# Editing a nanobody against a sponge dynein heavy chain

The target was dynein axonemal heavy chain 10-like isoform X1 from Dysidea avara, possibly a single domain of it.

Target sequence: MQLEDNLEGLFADLKRPPDTLEDLKFVLSVIANIRATSLTVELKYRDIRERYRTLVMYDVQVPEEELKLSDGLEQMWLDLFKEAKMVDHSLVTEEEVHNNNL

Starting nanobody (VHH), numbered sequentially along the chain: QVQLVESGGGLVQAGGSLRLSCAVSGRTFSTSFVGWFRQAPGKEREFVAGIDWSGGTTYVADSAKGRFTISRDNAKNSVYLQMDSLKPEDTALYYCAALPLYNPRTEPRPEIYVYWGQGTQVTVSS

This is the structural model for those sequences.
């Protein structure tokens, strides 16, 4: 599922150590992308989940793996969003320590 | 890993044309958006044009409307910027950039684009 692959990739991108200015800019851009798209992603995984629920309700055969994926998208997004907030907070804290030499 | 590689820049006379290419490799972007930005010396990086990878909807900045056309080739995983009626003020370093997650209400701000190419120089002589 393409949405799952994108979310997994972003999760990995958030974990890049901010060792250089370019690494820091990269991680901040990932956080910004996640924040800017949260409503659209939520609507998309809700739609996917409802489509699978409807198929099951009408006794259409659906592979169990696809059902598990559709049910897990919300938690995967919430985990990603939570991770983005944690990483953002740690980056701000590092900036505040640096700037406290003000 | 996602890689973006620009090509097609160069030197051209005013009124001329160039076609920039952006080859995208790595993950598929069924929900992504690819955009072109440019940066002239001493200026901020600005949005030029972009295309929704899945839906084909295009956006072109006001400064480029009627002169620039963006398109894609899904078979080659490439995005193209056709630049016609070039002006000296179009001289800049042109970057291809990608949004892994796309929201139609997303403003074309460079800070939310995650993957960037190295840039290709376009120089328009008067």
């Amino acid at each position: 599922m393409q949405l799952e692959d994108n979310l997994e990739g972003l999760f990995a991108d958030l974990k890049r150590p901010p060792d250089t200015l370019e690494d820091l800019k990269f991680v901040l851009s990932v956080i910004a992308n996640i924040r800017a798209t949260s409503l659209t992603v939520e609507l998309k995984y809700r739609d996917i989940r409802e489509r699978y629920r409807t198929l099951v309700m009408y006794d259409v055969q659906v592979p169990e793996e696809e059902l598990k994926l559709s049910d897990g998208l919300e938690q995967m997004w919430l985990d990603l969003f939570k991770e983005a907030k944690m990483v953002d907070h740690s980056l701000v804290t590092e900036e505040e320590v640096h700037n406290n030499n003000l | 890993q996602v890689q973006l590689v620009e090509s097609g820049g160069g030197l051209v006379q005013a009124g001329g044309s160039l076609r920039l290419s952006c080859a995208v490799s790595g993950r598929t972007f069924s929900t992504s958006f690819v955009g072109w930005f440019r940066q002239a010396p001493g200026k901020e990086r600005e949005f030029v044009a972009g295309i929704d990878w899945s839906g084909g909807t295009t956006y072109v900045a006001d400064s480029a409307k009627g002169r620039f056309t963006i398109s894609r080739d899904n078979a080659k995983n490439s995005v193209y910027l056709q630049m016609d009626s070039l002006k000296p003020e179009d001289t800049a370093l042109y970057y291809c950039a990608a949004l892994p997650l796309y929201n139609p209400r997303t403003e074309p701000r460079p800070e939310i684009y995650v993957y960037w190419g190295q840039g290709t120089q376009v120089t328009v002589s008067s």

All structures and changes in binding described here were predicted by computation, and none was measured.

## Step 1: T28->I/I112->V

The edits T28->I/I112->V gave a poorer predicted binder than the starting design, which remained the running best. In the binder, T28 of CDR1 had made no consistent contact, while I112 of CDR3 had rested against target A32. Valine offered one carbon less for that contact, but the variant could not be placed reliably on the target, and neither edit could be singled out.

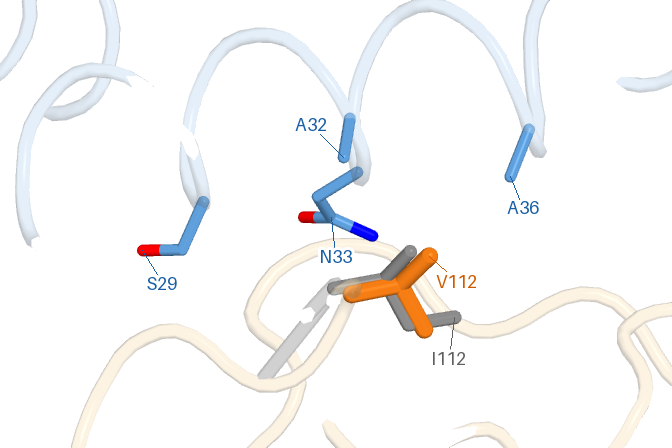
I112->V near target S29, A32, N33 and A36, with the old side chain gray, the new one orange and target residues blue. Here and below, any dashes link polar atoms that lie close in one sampled model; some don't hold up in repeat predictions, and the text doesn't count them.

## Step 2: L99->P

With L99->P in CDR3, the design was superior by the score and became the running best. Leucine and proline alike only grazed target N33. Elsewhere, binder I112 gained packing and a backbone hydrogen bond with N33, and binder V114 reached target S29, although binder N103 lost its hydrogen bond to target T40. Proline restricts backbone rotation, so it may have helped by shaping the loop.

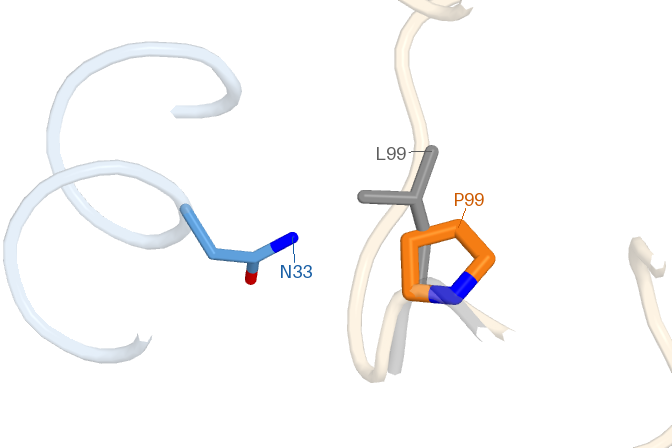
L99->P beside target N33.

## Step 3: R27->S/Y115->F

R27->S/Y115->F made the design far less likely to bind, by the model, than the running best. Binder R27 in CDR1 had lain against target G9 and formed a salt bridge with D13. Binder Y115 in CDR3 had hydrogen-bonded to the same aspartate and packed against target F26. No dependable complex emerged, perhaps because removing both the positive charge and the tyrosine hydroxyl deprived D13 of two partners at once.

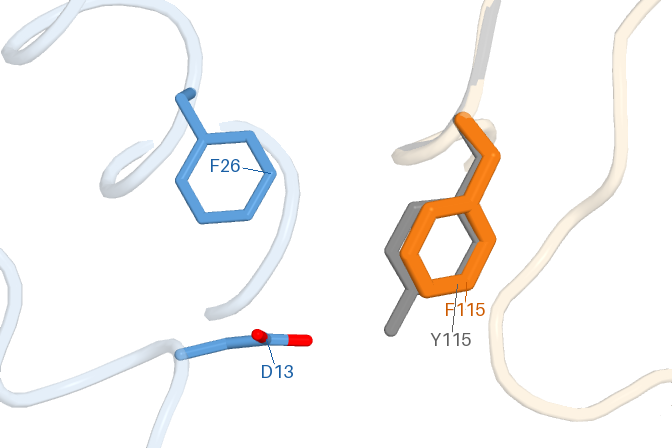
Y115->F with target D13 and F26, the variant overlaid on the earlier design's pose.

## Step 4: E111->Y/I112->L

The CDR3 pair E111->Y/I112->L was far inferior by the score and was dropped. Binder E111 had only brushed target S29 and A32, whereas I112 had sat against A32 and N33. Leucine is as hydrophobic as isoleucine but branches differently, and tyrosine added a bulky ring next door. Either might have spoiled the fit, though the model offered no trustworthy arrangement to inspect.

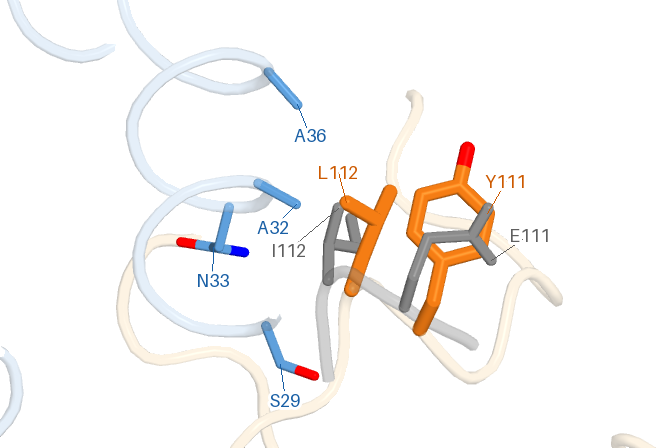
E111->Y/I112->L near target S29, A32, N33 and A36.

## Step 5: I112->P

On its own, I112->P produced a much poorer predicted binder, so isoleucine stayed. It had supplied packing against target A32 and N33 and a backbone hydrogen bond to N33. Proline lacks a backbone NH and constrains the chain, which could have disrupted both interactions. The variant's position on the target was left uncertain.

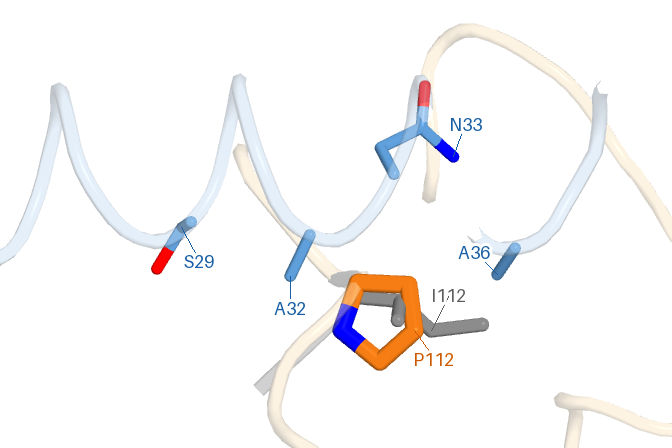
I112->P near target S29, A32, N33 and A36.

## Step 6: Y115->D

After Y115->D, the design was much less likely to bind, by the model, and the running best stood. The binder's tyrosine had served two target residues, hydrogen-bonding to D13 and packing against F26. Aspartate had no ring to offer F26 and would probably have repelled the negatively charged D13. No convincing binding mode was found.

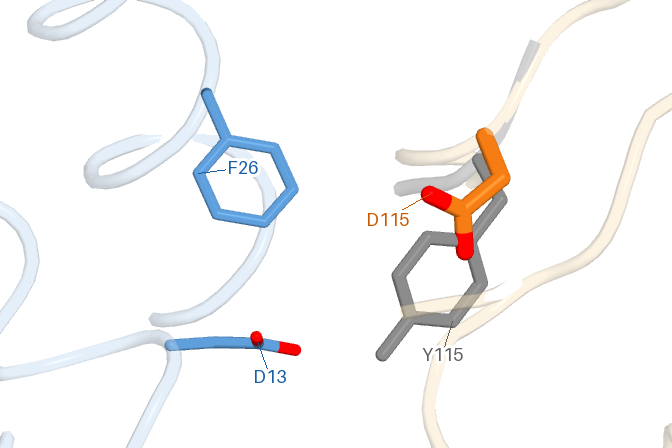
Y115->D with target D13 and F26.

## Step 7: E111->I/V114->S

E111->I/V114->S in CDR3 left the design far inferior by the score, and neither edit was kept. Binder E111 had been peripheral, but V114 had nestled against target F26, S29 and V30. A small polar serine seemed ill suited to that largely hydrophobic patch. With two edits and no reliable complex, however, the loss of the glutamate could also have mattered.

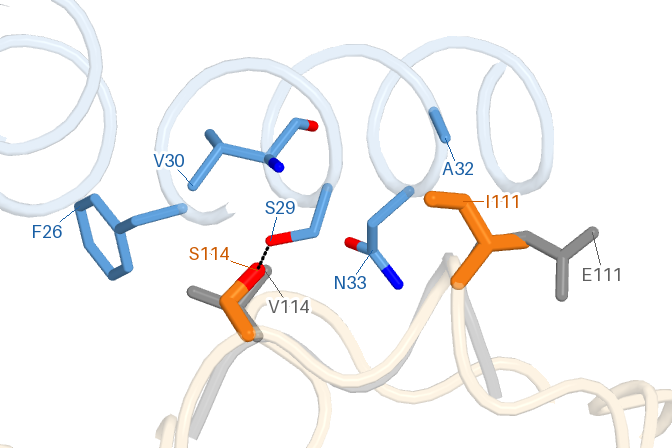
E111->I/V114->S near target F26, S29, V30, A32 and N33.

## Step 8: P100->V/I112->Y

Combining P100->V/I112->Y yielded a far poorer predicted binder than the running best, which was retained. Binder P100 in CDR3 had packed against target L10 and N33, and I112 against A32 and N33. Valine may have loosened the loop, while tyrosine may have been too large to lie close to the helix. The model could not settle the variant on the target, leaving both explanations open.

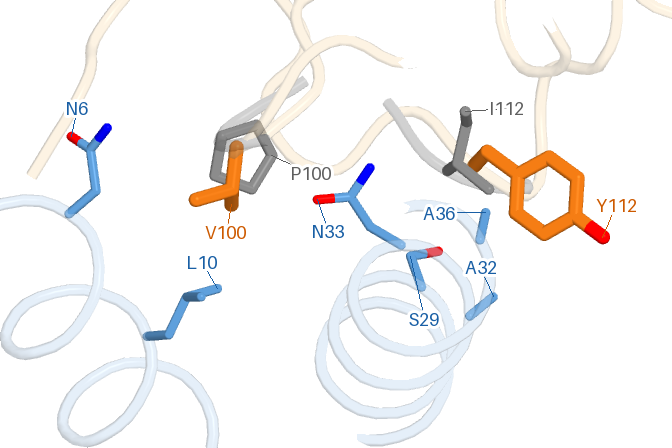
P100->V/I112->Y near target N6, L10, A32 and N33.

## Step 9: F29->S/T31->I

The CDR1 pair F29->S/T31->I was more likely to bind, by the model, and became the running best. Binder F29 had scarcely reached target Q2 and N6. Its serine replacement made backbone hydrogen bonds with both and packed against target D5. Binder I31 added a backbone hydrogen bond with Q2 where threonine had made no lasting contact, while binder R27 left target G9. Removing the large ring may have let CDR1 approach this polar stretch, but the credit belonged to the pair.

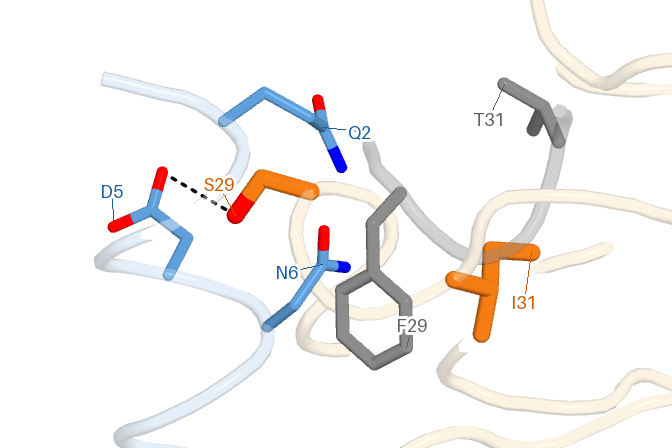
F29->S/T31->I with target Q2, D5 and N6.

## Step 10: S32->A/V114->P

S32->A/V114->P gave a better predicted binder, and both edits joined the running best. In CDR1, binder A32 lightly touched target N6, where serine had lacked a steady partner. In CDR3, P114 covered target F26, S29 and V30, just as valine had. Binder I112 gained target A36, but I31 lost its bond to target Q2, P100 its packing against N33, and Y115 its packing against D13.

This exchange of contacts did not clearly explain the gain. Proline may have stiffened the loop while preserving a nonpolar surface, though it was not tested apart from the alanine.

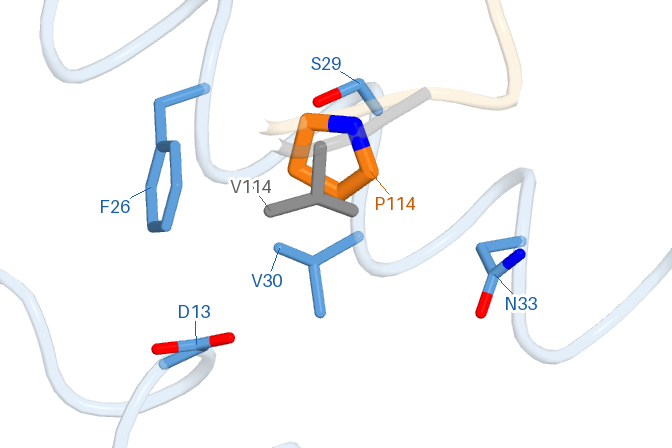
V114->P near target F26, S29, V30 and N33.

## Step 11: R27->Q/L101->Y

By the score, R27->Q/L101->Y was greatly inferior, and it was discarded. Binder R27 by then only skimmed target E8, G9 and A12. Binder L101 in CDR3, in contrast, had fitted among target N6, L10, T37, V41 and W77, with a backbone hydrogen bond to N33. The variant had no credible placement. Crowding of that site by tyrosine was a plausible cause, although the arginine's charge was lost too.

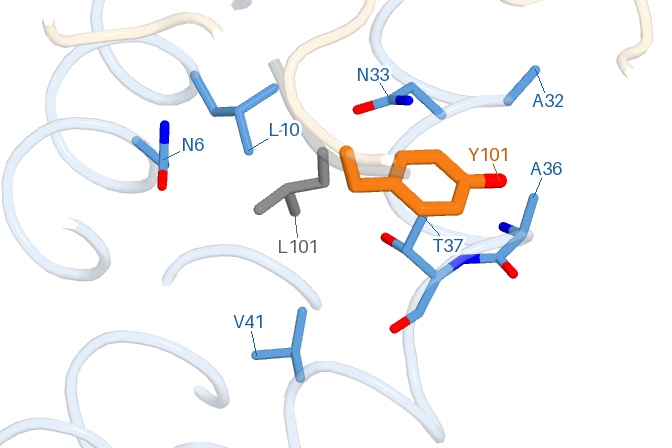
L101->Y near target N6, L10, N33, T37 and V41, the variant overlaid on the earlier design's pose.

## Step 12: L101->I/N103->V

The model rated L101->I/N103->V far less likely to bind, so the running best was unchanged. Binder I101 kept target L10, T37, V41 and the backbone bond to N33, but no longer reached N6 or W77. Binder N103 had been packing against target T40 and was again hydrogen-bonded to it, whereas valine only touched T37.

Binder S30 also lost a backbone bond to target N6, and I112 lost A36. New contacts from binder R27, P100 and E111 apparently did not compensate. Leucine's shape, asparagine's polar amide, or both seemed to matter.

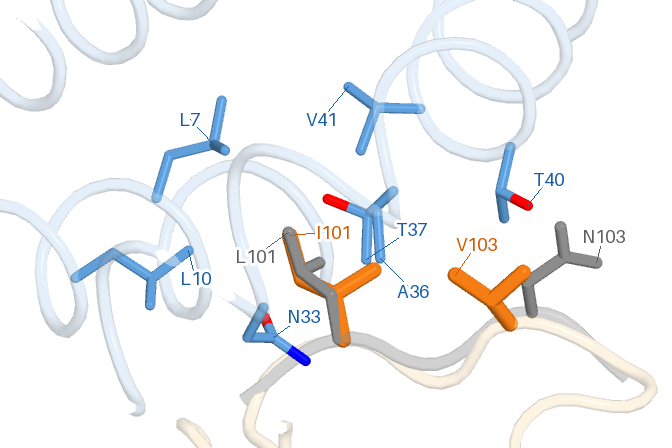
L101->I/N103->V near target L10, N33, T37, T40 and V41.

## Step 13: Y102->F

Y102->F in CDR3 resulted in a poorer predicted binder and was not carried forward. Both rings made only glancing contact with target T37 and T40, so direct contacts did not explain the result. Elsewhere, binder N103 traded its hydrogen bond to T40 for one to the backbone of target A36 and packing against T37, and binder Q1 bonded to target D13. Binder S30 and L101 both lost their contacts with target N6. The hydroxyl may therefore have helped position the loops indirectly.

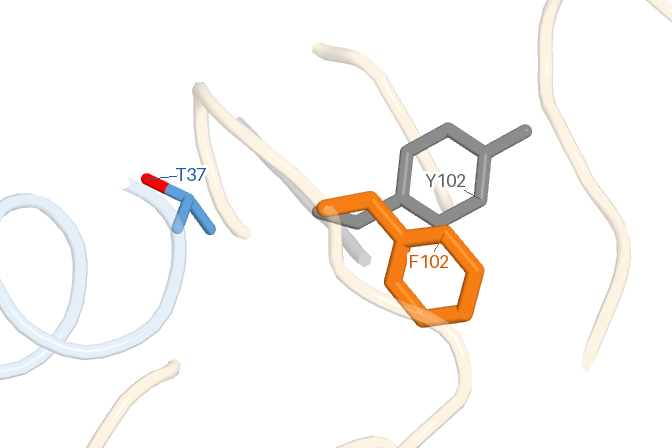
Y102->F beside target T37.

## Step 14: N103->Y/Y115->H

The design carrying N103->Y/Y115->H was far inferior by the score and was set aside. Both original binder residues had combined packing with a hydrogen bond, N103 at target T40 and Y115 at target F26 and D13. The replacements could also form hydrogen bonds, but tyrosine is much longer than asparagine, and histidine is shorter than tyrosine. Mismatched reach was a possible cause, with no well-defined complex to confirm it.

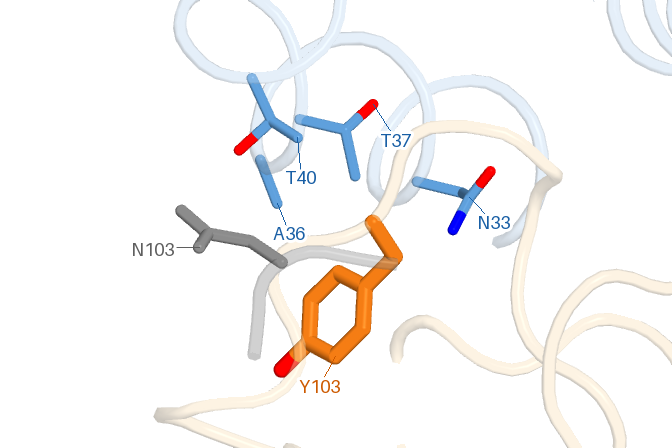
N103->Y near target N33, A36, T37 and T40, the variant overlaid on the earlier design's pose.

## Step 15: S29->F/I112->V

S29->F/I112->V made a much poorer predicted binder, and the running best held. The restored binder F29 touched target D5 but lacked serine's backbone bond to Q2, and neighboring S30 lost its bond to target N6. Binder V112 retained target A32 and N33, including the backbone bond, but fell short of A36. These losses agreed with steps 9 and 1, suggesting a small residue at 29 and isoleucine's reach at 112, without separating their effects.

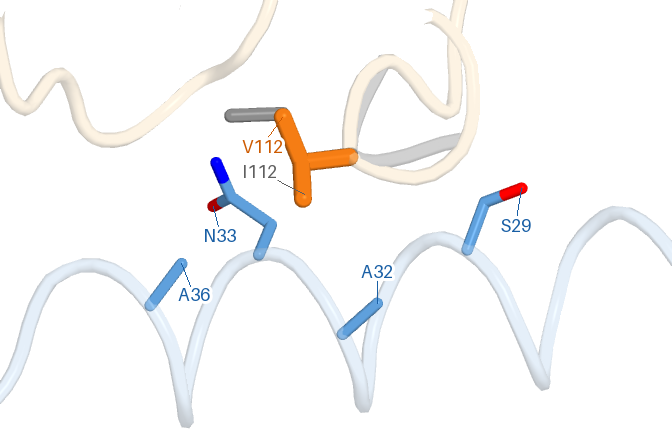
I112->V near target S29, A32, N33 and A36.

## Step 16: S30->W/Y113->K

With S30->W/Y113->K, the design was far less likely to bind, by the model, and both edits were rejected. Binder S30 in CDR1 had made a backbone hydrogen bond with target N6, while Y113 in CDR3 had only grazed target S29. Tryptophan might have pushed CDR1 away, or lysine might have removed aromatic support within the binder. The predicted complex was too uncertain to decide.

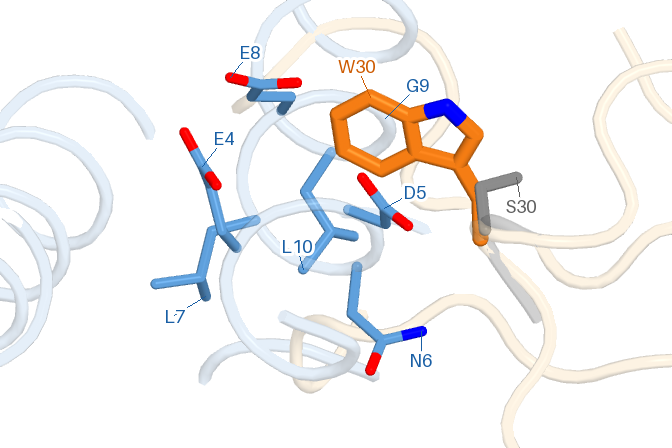
S30->W near target D5, N6, G9 and L10, the variant overlaid on the earlier design's pose.

## The overall best design

The best design came from step 10 and carried F29->S/T31->I/S32->A/L99->P/V114->P. It was a far better predicted binder than the start, with moderate confidence in its modelled interface.

Final sequence: QVQLVESGGGLVQAGGSLRLSCAVSGRTSSIAFVGWFRQAPGKEREFVAGIDWSGGTTYVADSAKGRFTISRDNAKNSVYLQMDSLKPEDTALYYCAAPPLYNPRTEPRPEIYPYWGQGTQVTVSS

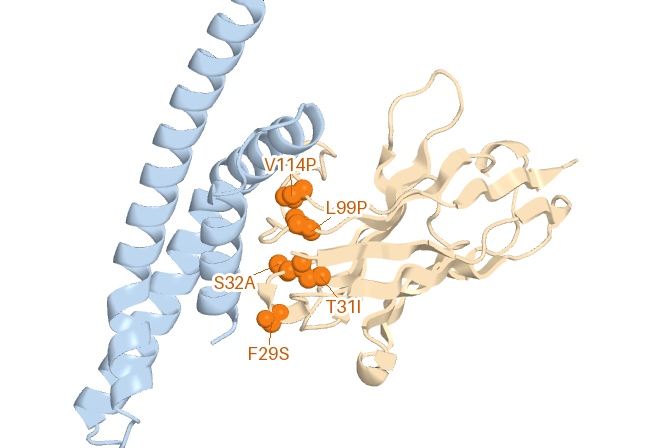
The final complex, with the target pale blue, the binder pale orange and side chains that differ from the start as orange spheres.

## What the predictions favored for this target

The predictions favored a CDR3 fitted closely against the target's helices. Binder L101 made the widest set of contacts, reaching target L10, V41 and W77 among others, with P100 beside it on N6 and L10. Isoleucine suited binder position 112 against target A32, N33 and A36, and compact, nonpolar proline suited 114 against target F26, S29 and V30. Proline at binder position 99 helped despite making little contact.

The favored polar partners were binder N103 for target T40 and binder Y115 for target D13, its ring also meeting F26. Tyrosine was preferred to phenylalanine at 102. In CDR1, serines at 29 and 30 accompanied backbone hydrogen bonds to target Q2 and N6.

Single edits argued against proline at binder position 112 and aspartate at 115. Paired edits argued, less conclusively, against large aromatics at 29, 30, 101, 103 and 112, serine at 114, and even conservative swaps of L101 or I112.